Student: The target is a NusB/RsmB/TIM44 domain-containing protein from Ureaplasma diversum, with this sequence: MRTQWQKRVKLFQFSYAFLQNKNDPLKMVENALLHFDFSDEWLKAAEFVIAECDQIINLIKPFLNTNWSWERLSLVDRSLLIAAYAESIIIKTPKDVLIDQTIITAKNFGDAISFQYINAILDRLIK

The starting nanobody, numbered sequentially along its chain, is: QVQLQESGGGLVQPGGSLRLSCAASGTPLSFYFAGWYRQAPGKERELVASIYLTGSTYYAESVEGRFTISRDNVKNTLYLQMNSLKPEDTAMYYCRDALTNSWGQGTQVTVSS

This is the structural model for those sequences.
């Protein structure tokens, strides 16, 4: 039995792995099916990440300030943003719940500065 | 290396239907992660519909229930059936294959009375 929080963390972890292997998307298709063992709408969310990762990155970039670039964000931060966007579109988690839960994940895997920045980006990115 | 070509656009009255096609040439594609996007003048390109490896589909809220994405792996073709068209659907429509990050050149859809 898995909670929504556990499924959210799994999508974040998948997104992290996908960003490390973007140049081998066929391998990541295999990982989504066999290694991450996604089911139901969460498999669809993982498939959305595979298909739309570049487009999601392009949606995020305008919300980065002049002192930050996508490449300067940690891999954890990048993965949190991508997974959160995919959850908002596919799972349709309400915005305020999604942001709060993503910050909880950020606190477990990032530093205090990154979660404050993540909150600001998600508030503008998620409708 | 992969070349995508859309077809099937045109001028149609509100409430009408069109079927868009996207053919792949060069390297064979199965459209395992593929989608249709559209761009109206002065707007950002937006995702309209996607079809994924498992056959599951995604639709933007503005088109859900009216548009249907499908693929035919024998013909190596991606389709978008557009029903109950509205003036707001007027845009250049593009197909994309995500695994190769290949885009078509687009086909114009104009919905006007």
């Amino acid at each position: 039995m898995r909670t929504q929080w556990q499924k959210r963390v799994k999508l974040f972890q998948f997104s992290y792995a996908f960003l490390q292997n973007k140049n081998d998307p066929l391998k990541m298709v295999e990982n989504a099916l066999l290694h991450f063992d996604f089911s139901d709408e969460w498999l669809k969310a993982a498939e959305f990440v595979i298909a739309e990762c570049d487009q999601i990155i392009n949606l995020i970039k305008p919300f980065l300030n002049t002192n930050w670039s996508w490449e300067r964000l940690s891999l954890v931060d990048r993965s949190l943003l991508i997974a959160a966007y995919a959850e908002s579109i596919i799972i349709k988690t309400p915005k305020d719940v999604l942001i709060d839960q993503t910050i909880i994940t950020a606190k477990n895997f990032g530093d205090a500065i990154s979660f404050q920045y993540i909150n600001a980006i998600l508030d503008r990115l998620i409708k | 290396q992969v070349q995508l070509q859309e077809s099937g656009g045109g001028l149609v009255q509100p409430g009408g239907s069109l079927r868009l096609s996207c053919a792949a040439s060069g390297t064979p594609l199965s459209f395992y992660f593929a989608g249709w996007y559209r761009q109206a003048p002065g707007k950002e390109r937006e995702l309209v519909a996607s079809i994924y490896l498992t056959g599951s589909t995604y639709y933007a809220e503005s088109v859900e229930g009216r548009f249907t994405i499908s693929r035919d792996n024998v013909k190596n073709t991606l389709y978008l059936q557009m029903n109950s068209l509205k003036p707001e659907d007027t845009a250049m429509y593009y197909c994309r294959d995500a695994l190769t990050n290949s885009w078509g050149q687009g086909t114009q859809v104009t919905v006007s009375s």

Tutor: All structures and binding outcomes here are computed predictions, with no assay behind them.

Student: What happens with Phe33Val in the binder's CDR1 and Tyr52Phe in its CDR2?

Tutor: Phe33 rests against the target's Val29, Glu47, Ile50 and Ala51, and Tyr52 against its Lys44, Glu47, Phe48 and Ala51. The pair is predicted to weaken binding. Phe52 keeps most of its partners, but Val33 only grazes the surface, and binder Thr54 loses its packing and backbone hydrogen bond with target Glu47. Valine may be too short, though the missing tyrosine hydroxyl could also matter.

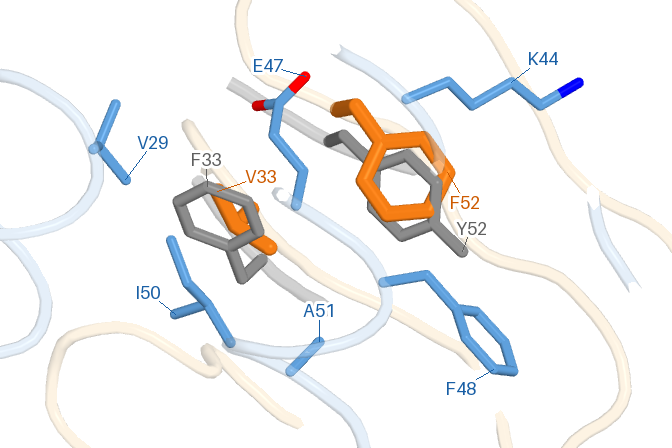
Tyr52Phe and Phe33Val near target Val29, Glu47 and Phe48, with old side chains gray, new ones orange and target residues blue. Dashes in these pictures mark polar contacts in a single prediction; the text follows the consensus of the predictions, so the two can differ.

Student: Back on the starting design, what about Tyr52Arg with Tyr58Gln?

Tutor: Tyr52 covers the target's Lys44, Glu47, Phe48 and Ala51, while Tyr58, also in CDR2, lies on its Ile89 and Ile90. Predicted binding is sharply reduced, and no reliable complex emerges. Flexible polar side chains probably replace the rings' broad packing surfaces poorly.

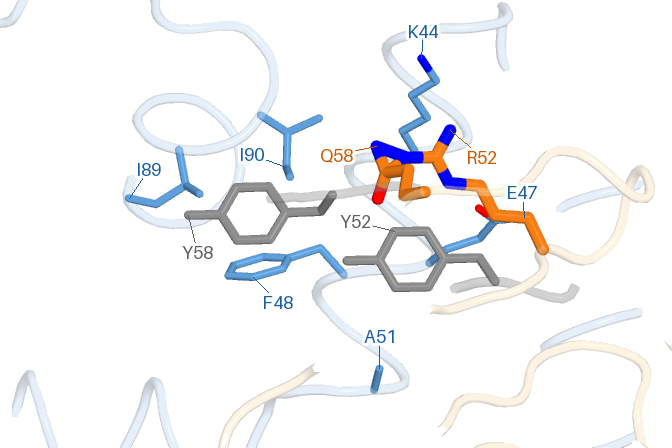
Tyr52Arg and Tyr58Gln with target Glu47, Phe48, Ile89 and Ile90.

Student: And Ser50Leu with Thr54Ile, both in CDR2?

Tutor: Ser50 just brushes target Glu52. Thr54 packs against target Glu47 and hydrogen-bonds to it through both backbone and side chain. This is a large predicted loss, with the binder's placement uncertain. Isoleucine lacks the hydroxyl that suits a glutamate, and leucine may crowd position 50.

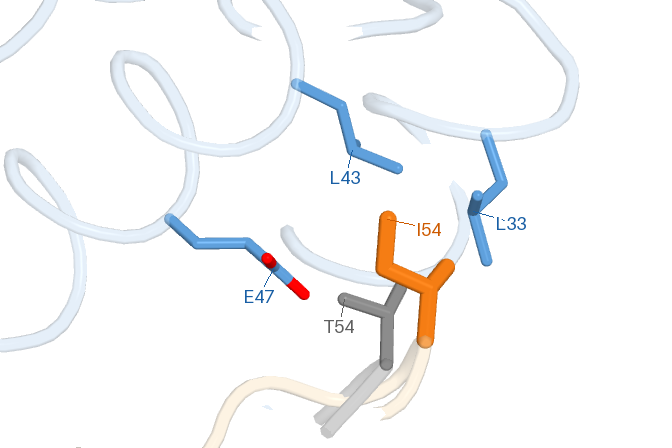
Thr54Ile with target Leu33, Leu43 and Glu47.

Student: How does Thr57Ala fare with Arg96Tyr?

Tutor: Thr57 in CDR2 hydrogen-bonds through its backbone to target Lys44, and Arg96 in CDR3 bonds to the backbone of target Ala51. The design is expected to be a much weaker binder and has no dependable pose. Alanine could keep a backbone bond, so I suspect the loss of arginine's long, charged hydrogen-bond donor.

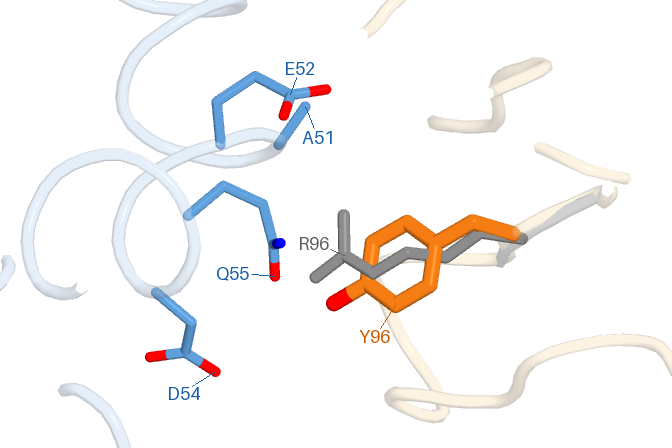
Arg96Tyr laid onto the earlier design's pose, with target Ala51, Glu52, Asp54 and Gln55.

Student: Suppose rings come in, through Ser56Tyr and Leu99Phe?

Tutor: Ser56 in CDR2 lightly touches the target's Lys44 and Glu47, and Leu99 in CDR3 sits on its Pro25 and Leu26. The changes are predicted to be strongly deleterious. Tyr56 packs against target Lys44, but Phe99 keeps only target Pro25. A flat ring may fit that hydrophobic patch less well than a branched chain.

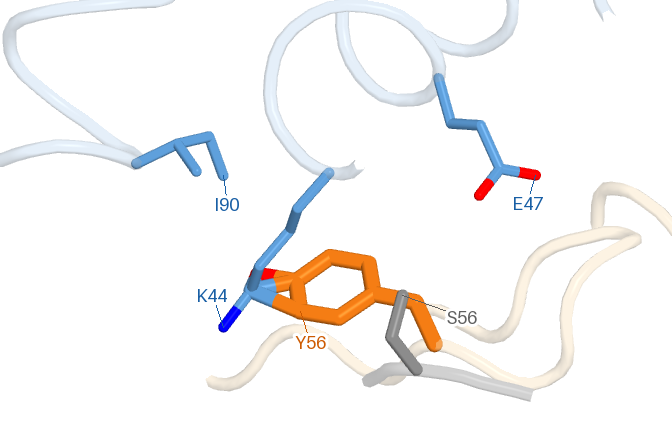
Ser56Tyr with target Lys44, Glu47 and Ile90.

Student: What if Tyr52Arg is paired with Leu53Tyr?

Tutor: Tyr52 lies across the target's Lys44, Glu47, Phe48 and Ala51. Its neighbor Leu53 touches target Val29 and makes a backbone hydrogen bond to target Glu47. Predicted binding falls steeply, leaving no trustworthy arrangement. Both designs with Arg52 fare this way, which suggests that a positive charge near a glutamate cannot replace the ring, though neither tests it alone.

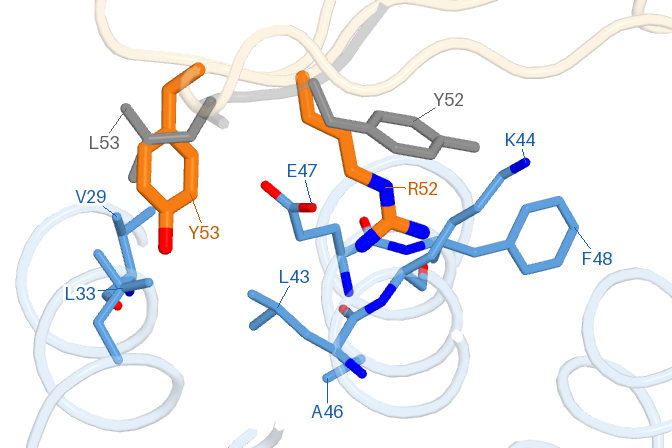
Tyr52Arg and Leu53Tyr laid onto the earlier design's pose, with target Val29, Lys44, Glu47 and Phe48.

Student: And Ser50Arg together with Thr54Ile?

Tutor: Ser50 sits at the edge of target Glu52, and Thr54 hydrogen-bonds to target Glu47. The pair is predicted to weaken binding greatly, and the complex is poorly defined. Arginine might have paired with target Glu52, but any such benefit seems outweighed by its bulk or by the lost threonine hydroxyl.

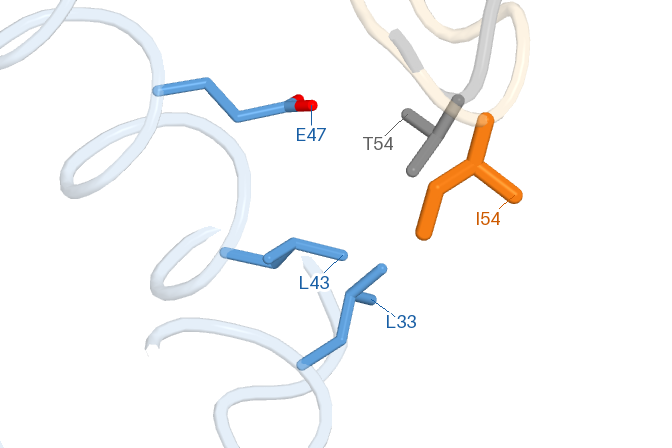
Thr54Ile beside target Glu47, Leu33 and Leu43.

Student: What do Thr54Val and Leu99Trp do?

Tutor: Thr54 again starts on target Glu47, and Leu99 on the target's Pro25 and Leu26. The result is a large predicted loss. Val54, though shaped like threonine, keeps only the backbone bond. Trp99 leaves target Leu26 and lies along its Asn23, Asp24 and Pro25, which binder Phe33 now reaches too. The missing hydroxyl and the oversized ring are both plausible causes.

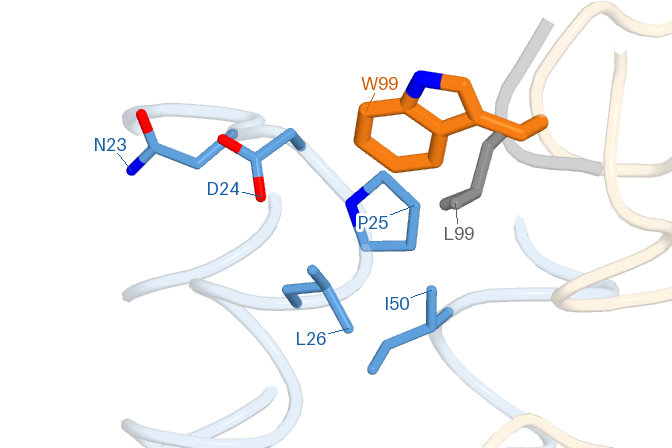
Leu99Trp with target Asn23, Asp24, Pro25 and Leu26.

Student: How about Phe33Met with Leu99Ile?

Tutor: Phe33 contacts the target's Val29, Glu47, Ile50 and Ala51, and Leu99 its Pro25 and Leu26. Predicted binding is improved, and this becomes the running best. Met33 keeps those partners except target Ala51, and Ile99 covers the same patch as leucine. The contacts do not explain the gain. Flexible methionine may fit more comfortably, but neither change can be credited alone.

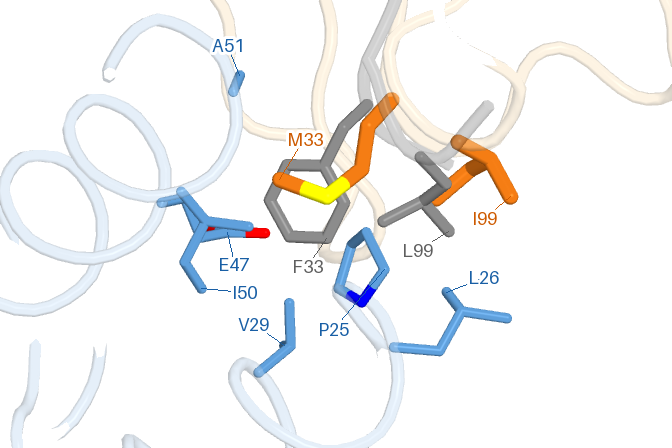
Phe33Met and Leu99Ile with target Pro25, Leu26, Val29, Glu47 and Ile50.

Student: Building on Met33 and Ile99, what comes of Met33Leu and Ser56Ile?

Tutor: Met33 touches the target's Val29, Glu47 and Ile50. In this running best, Ser56 packs against target Lys44 and hydrogen-bonds to target Glu47. The design is expected to be a far weaker binder. Leu33 no longer reaches target Glu47, Ile56 cannot offer it a hydroxyl, and binder Thr54 stops packing against it. Loosening the hold on that glutamate is the likely cost.

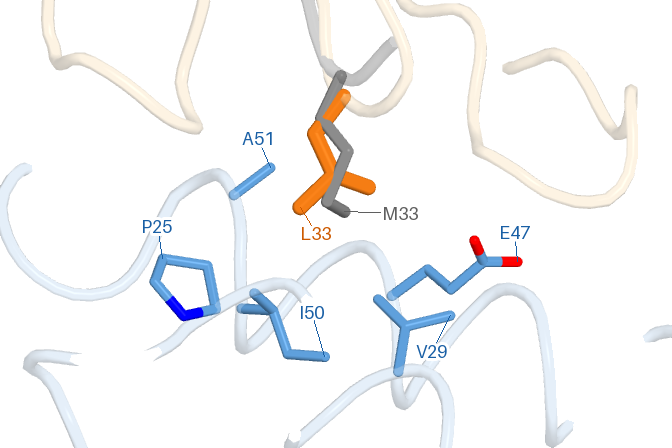
Met33Leu with target Val29, Glu47 and Ile50.

Student: What about Leu29Ser and Phe31Tyr in the binder's CDR1?

Tutor: Neither original residue has a lasting contact with the target. The pair is predicted to be neutral, so it is not carried forward. The replacements also stay clear of the target, which probably explains why added polarity matters little here.

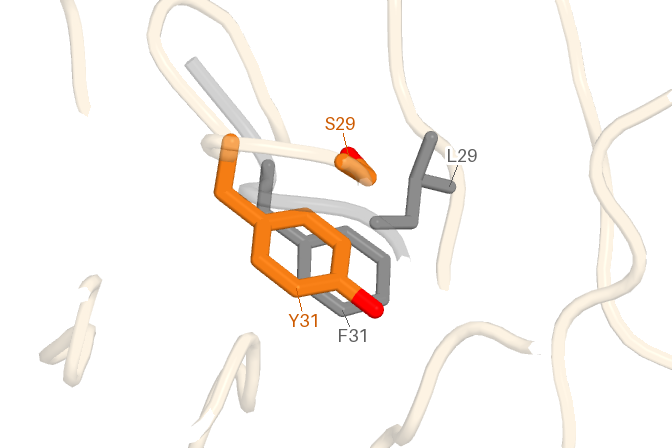
Leu29Ser and Phe31Tyr, with no target residue close enough to be drawn.

Student: And Ser50Lys with Ile99Pro?

Tutor: Ser50 grazes target Glu52, while Ile99 rests on the target's Pro25 and Leu26. These changes are predicted to be highly deleterious, and no convincing pose results. Proline restricts the backbone and may distort CDR3. Lysine, like leucine and arginine earlier, may be too large for position 50, although each comes with a second change.

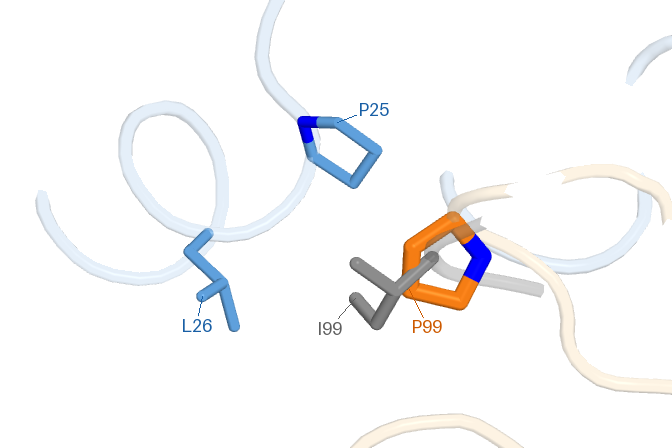
Ile99Pro laid onto the earlier design's pose, with target Pro25 and Leu26.

Student: What happens when Leu29Ser is combined with Leu53Ala?

Tutor: Binder Leu29 stays off the target. Leu53 now touches the target's Leu26 and Val29, besides its backbone bond to target Glu47. The pair is predicted to strengthen binding, and both changes join the running best. Ala53 keeps the backbone bond and gives up the packing, while binder Tyr32 gains contact with target Leu26. Perhaps the smaller side chain makes room for that ring. Ser29 still makes no steady contact and was part of a neutral pair, which points toward Ala53 without isolating it.

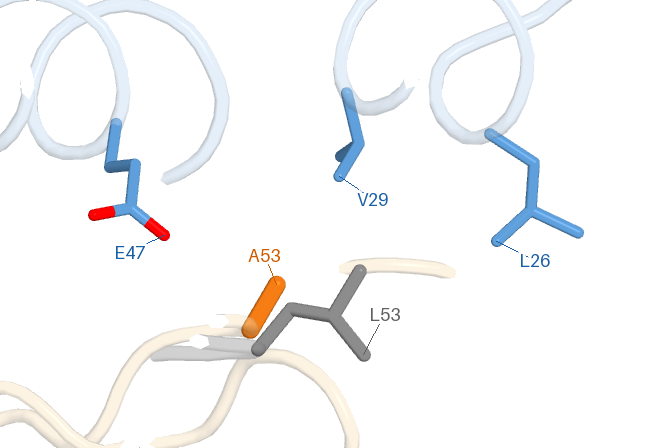
Leu53Ala with target Leu26, Val29 and Glu47.

Student: From there, how do Tyr32Val and Asn101Ser fare?

Tutor: Tyr32 in CDR1 lies on the target's Leu26 and Val29, and Asn101 in CDR3 brushes its Asp54. Predicted binding is essentially unchanged, and the running best stands. Val32 only skims target Leu26, Ser101 loses contact, and binder Arg96 loses a salt bridge it has in the running best with target Glu52. These contacts seem dispensable, so Tyr32's packing is a doubtful explanation for the previous gain.

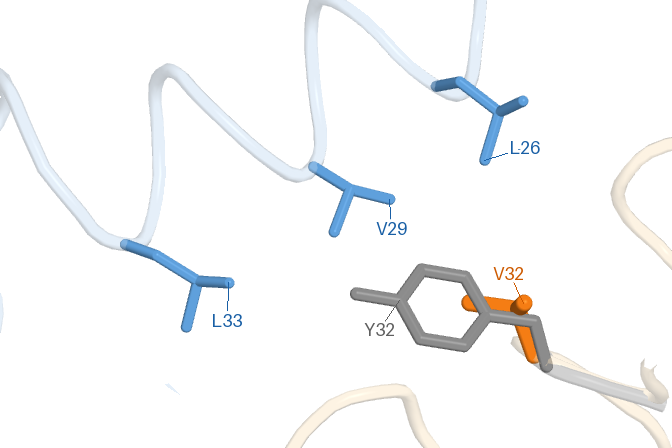
Tyr32Val with target Leu26, Val29 and Leu33.

Student: What about Tyr52Lys with Tyr58Trp?

Tutor: Tyr52 packs against the target's Lys44, Glu47 and Phe48, and Tyr58 against its Ile89 and Ile90. There is a severe predicted loss, with no settled binding geometry. Lysine removes a ring and brings positive charge near target Lys44, while tryptophan may be too wide for the isoleucine patch.

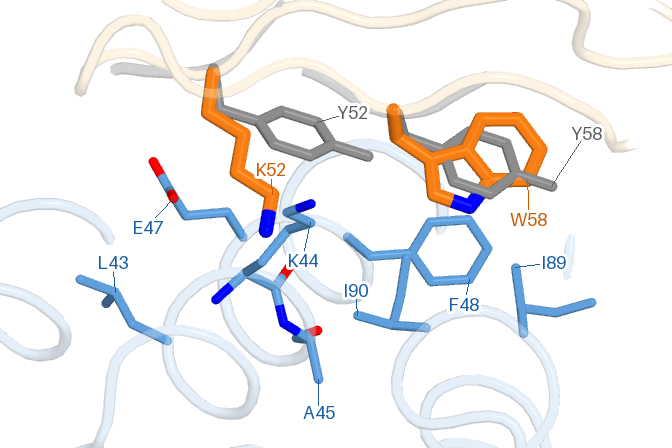
Tyr52Lys and Tyr58Trp laid onto the earlier design's pose, with target Lys44, Glu47, Phe48, Ile89 and Ile90.

Student: And Tyr32Ala with Thr57Val?

Tutor: Tyr32 contacts the target's Leu26 and Val29, and Thr57 bonds through its backbone to target Lys44. The design is predicted to be neutral and is not kept. Ala32 makes only slight contact with target Leu26, while Val57 preserves the backbone bond. That bond needs no side-chain hydroxyl, which probably explains why valine is tolerated here.

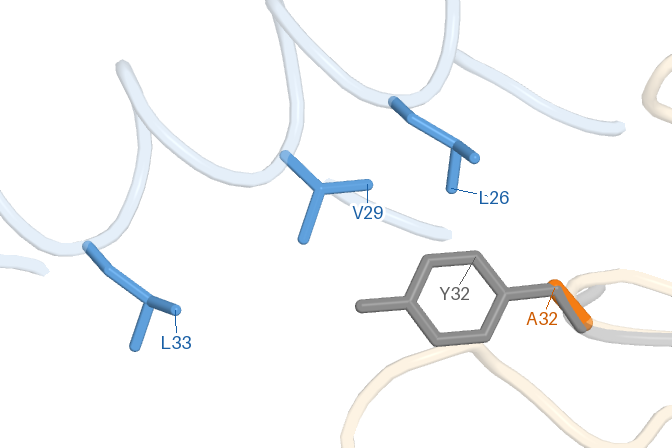
Tyr32Ala with target Leu26, Val29 and Leu33.

Student: What does Tyr32Leu do alongside Tyr52Ala?

Tutor: Tyr32 covers the target's Leu26 and Val29, and Tyr52 its Lys44, Glu47 and Phe48. Predicted binding is greatly reduced, and the binder cannot be placed reliably. Since position 32 accepts valine and alanine, stripping the ring from position 52 is the likelier cause.

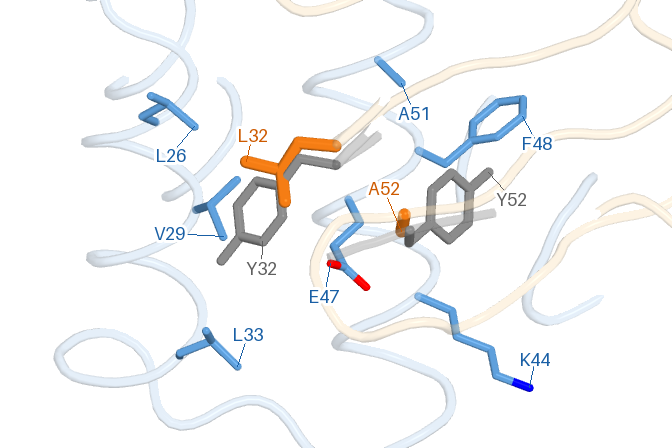
Tyr52Ala and Tyr32Leu with target Leu26, Val29, Lys44, Glu47 and Phe48.

Student: How about Ala53Asn with Arg96Leu?

Tutor: Ala53 makes a backbone bond to target Glu47. Arg96 bonds to the backbone of target Ala51 and forms a salt bridge with target Glu52. The design is expected to be a much weaker binder, without a credible pose. Leucine can make neither of arginine's interactions. The salt bridge looked dispensable earlier, so the bond to target Ala51 may matter more, though Asn53 could also contribute.

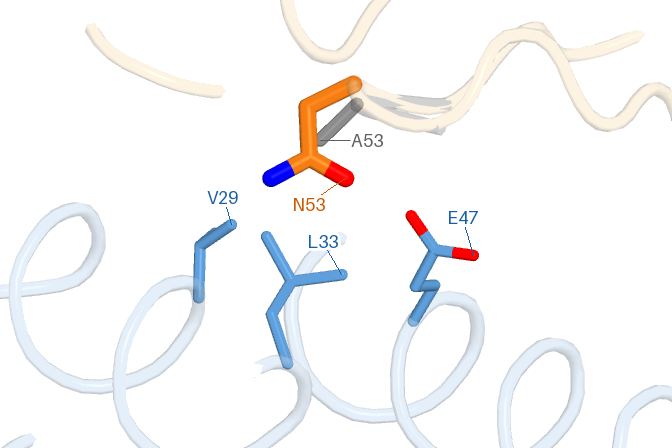
Ala53Asn laid onto the earlier design's pose, with target Val29, Leu33 and Glu47.

Student: Which design is best overall?

Tutor: The one carrying Leu29Ser, Phe33Met, Leu53Ala and Leu99Ile. It is expected to be a far stronger binder than the start, and its interface is modelled with confidence. Its sequence is: QVQLQESGGGLVQPGGSLRLSCAASGTPSSFYMAGWYRQAPGKERELVASIYATGSTYYAESVEGRFTISRDNVKNTLYLQMNSLKPEDTAMYYCRDAITNSWGQGTQVTVSS

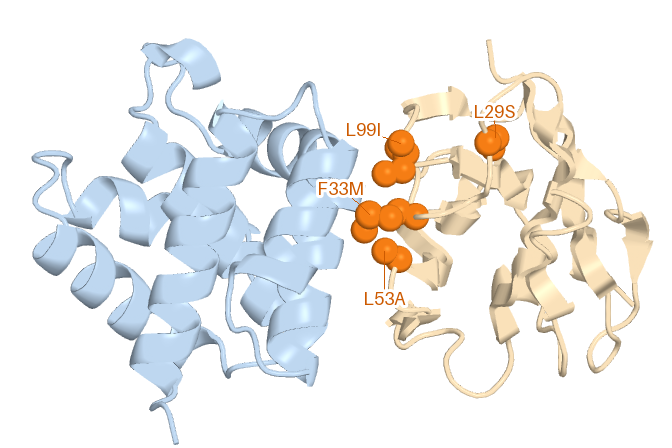
The whole final complex, with the target pale blue, the binder pale orange and side chains that differ from the start as orange spheres.

Student: So what does this target want from a binder?

Tutor: The predictions favor a CDR2 that surrounds the target's helical Glu47, with hydroxyls from Thr54 and Ser56 and backbone bonds from Thr54 and a small Ala53. They favor tyrosine at binder position 52, against the target's Lys44, Glu47 and Phe48, and at 58, against its Ile89 and Ile90. Binder Arg96 holds the backbone of target Ala51. Framework Tyr37 and Leu47, never varied, meet target Glu52, and binder Ala98 rests on target Ala51.

The hydrophobic patches appear to suit moderately sized side chains: binder Met33 on the target's Val29 and Ile50, and binder Ile99 on its Pro25 and Leu26. Binder positions 29, 31, 32, 57 and 101 look more forgiving.

Because the changes come in pairs, individual blame is an inference. Still, the predictions argue against losing the ring at binder position 52, the hydroxyls at 54 and 56 or the arginine at 96, and against bulk at 50 or an aromatic ring or proline at 99.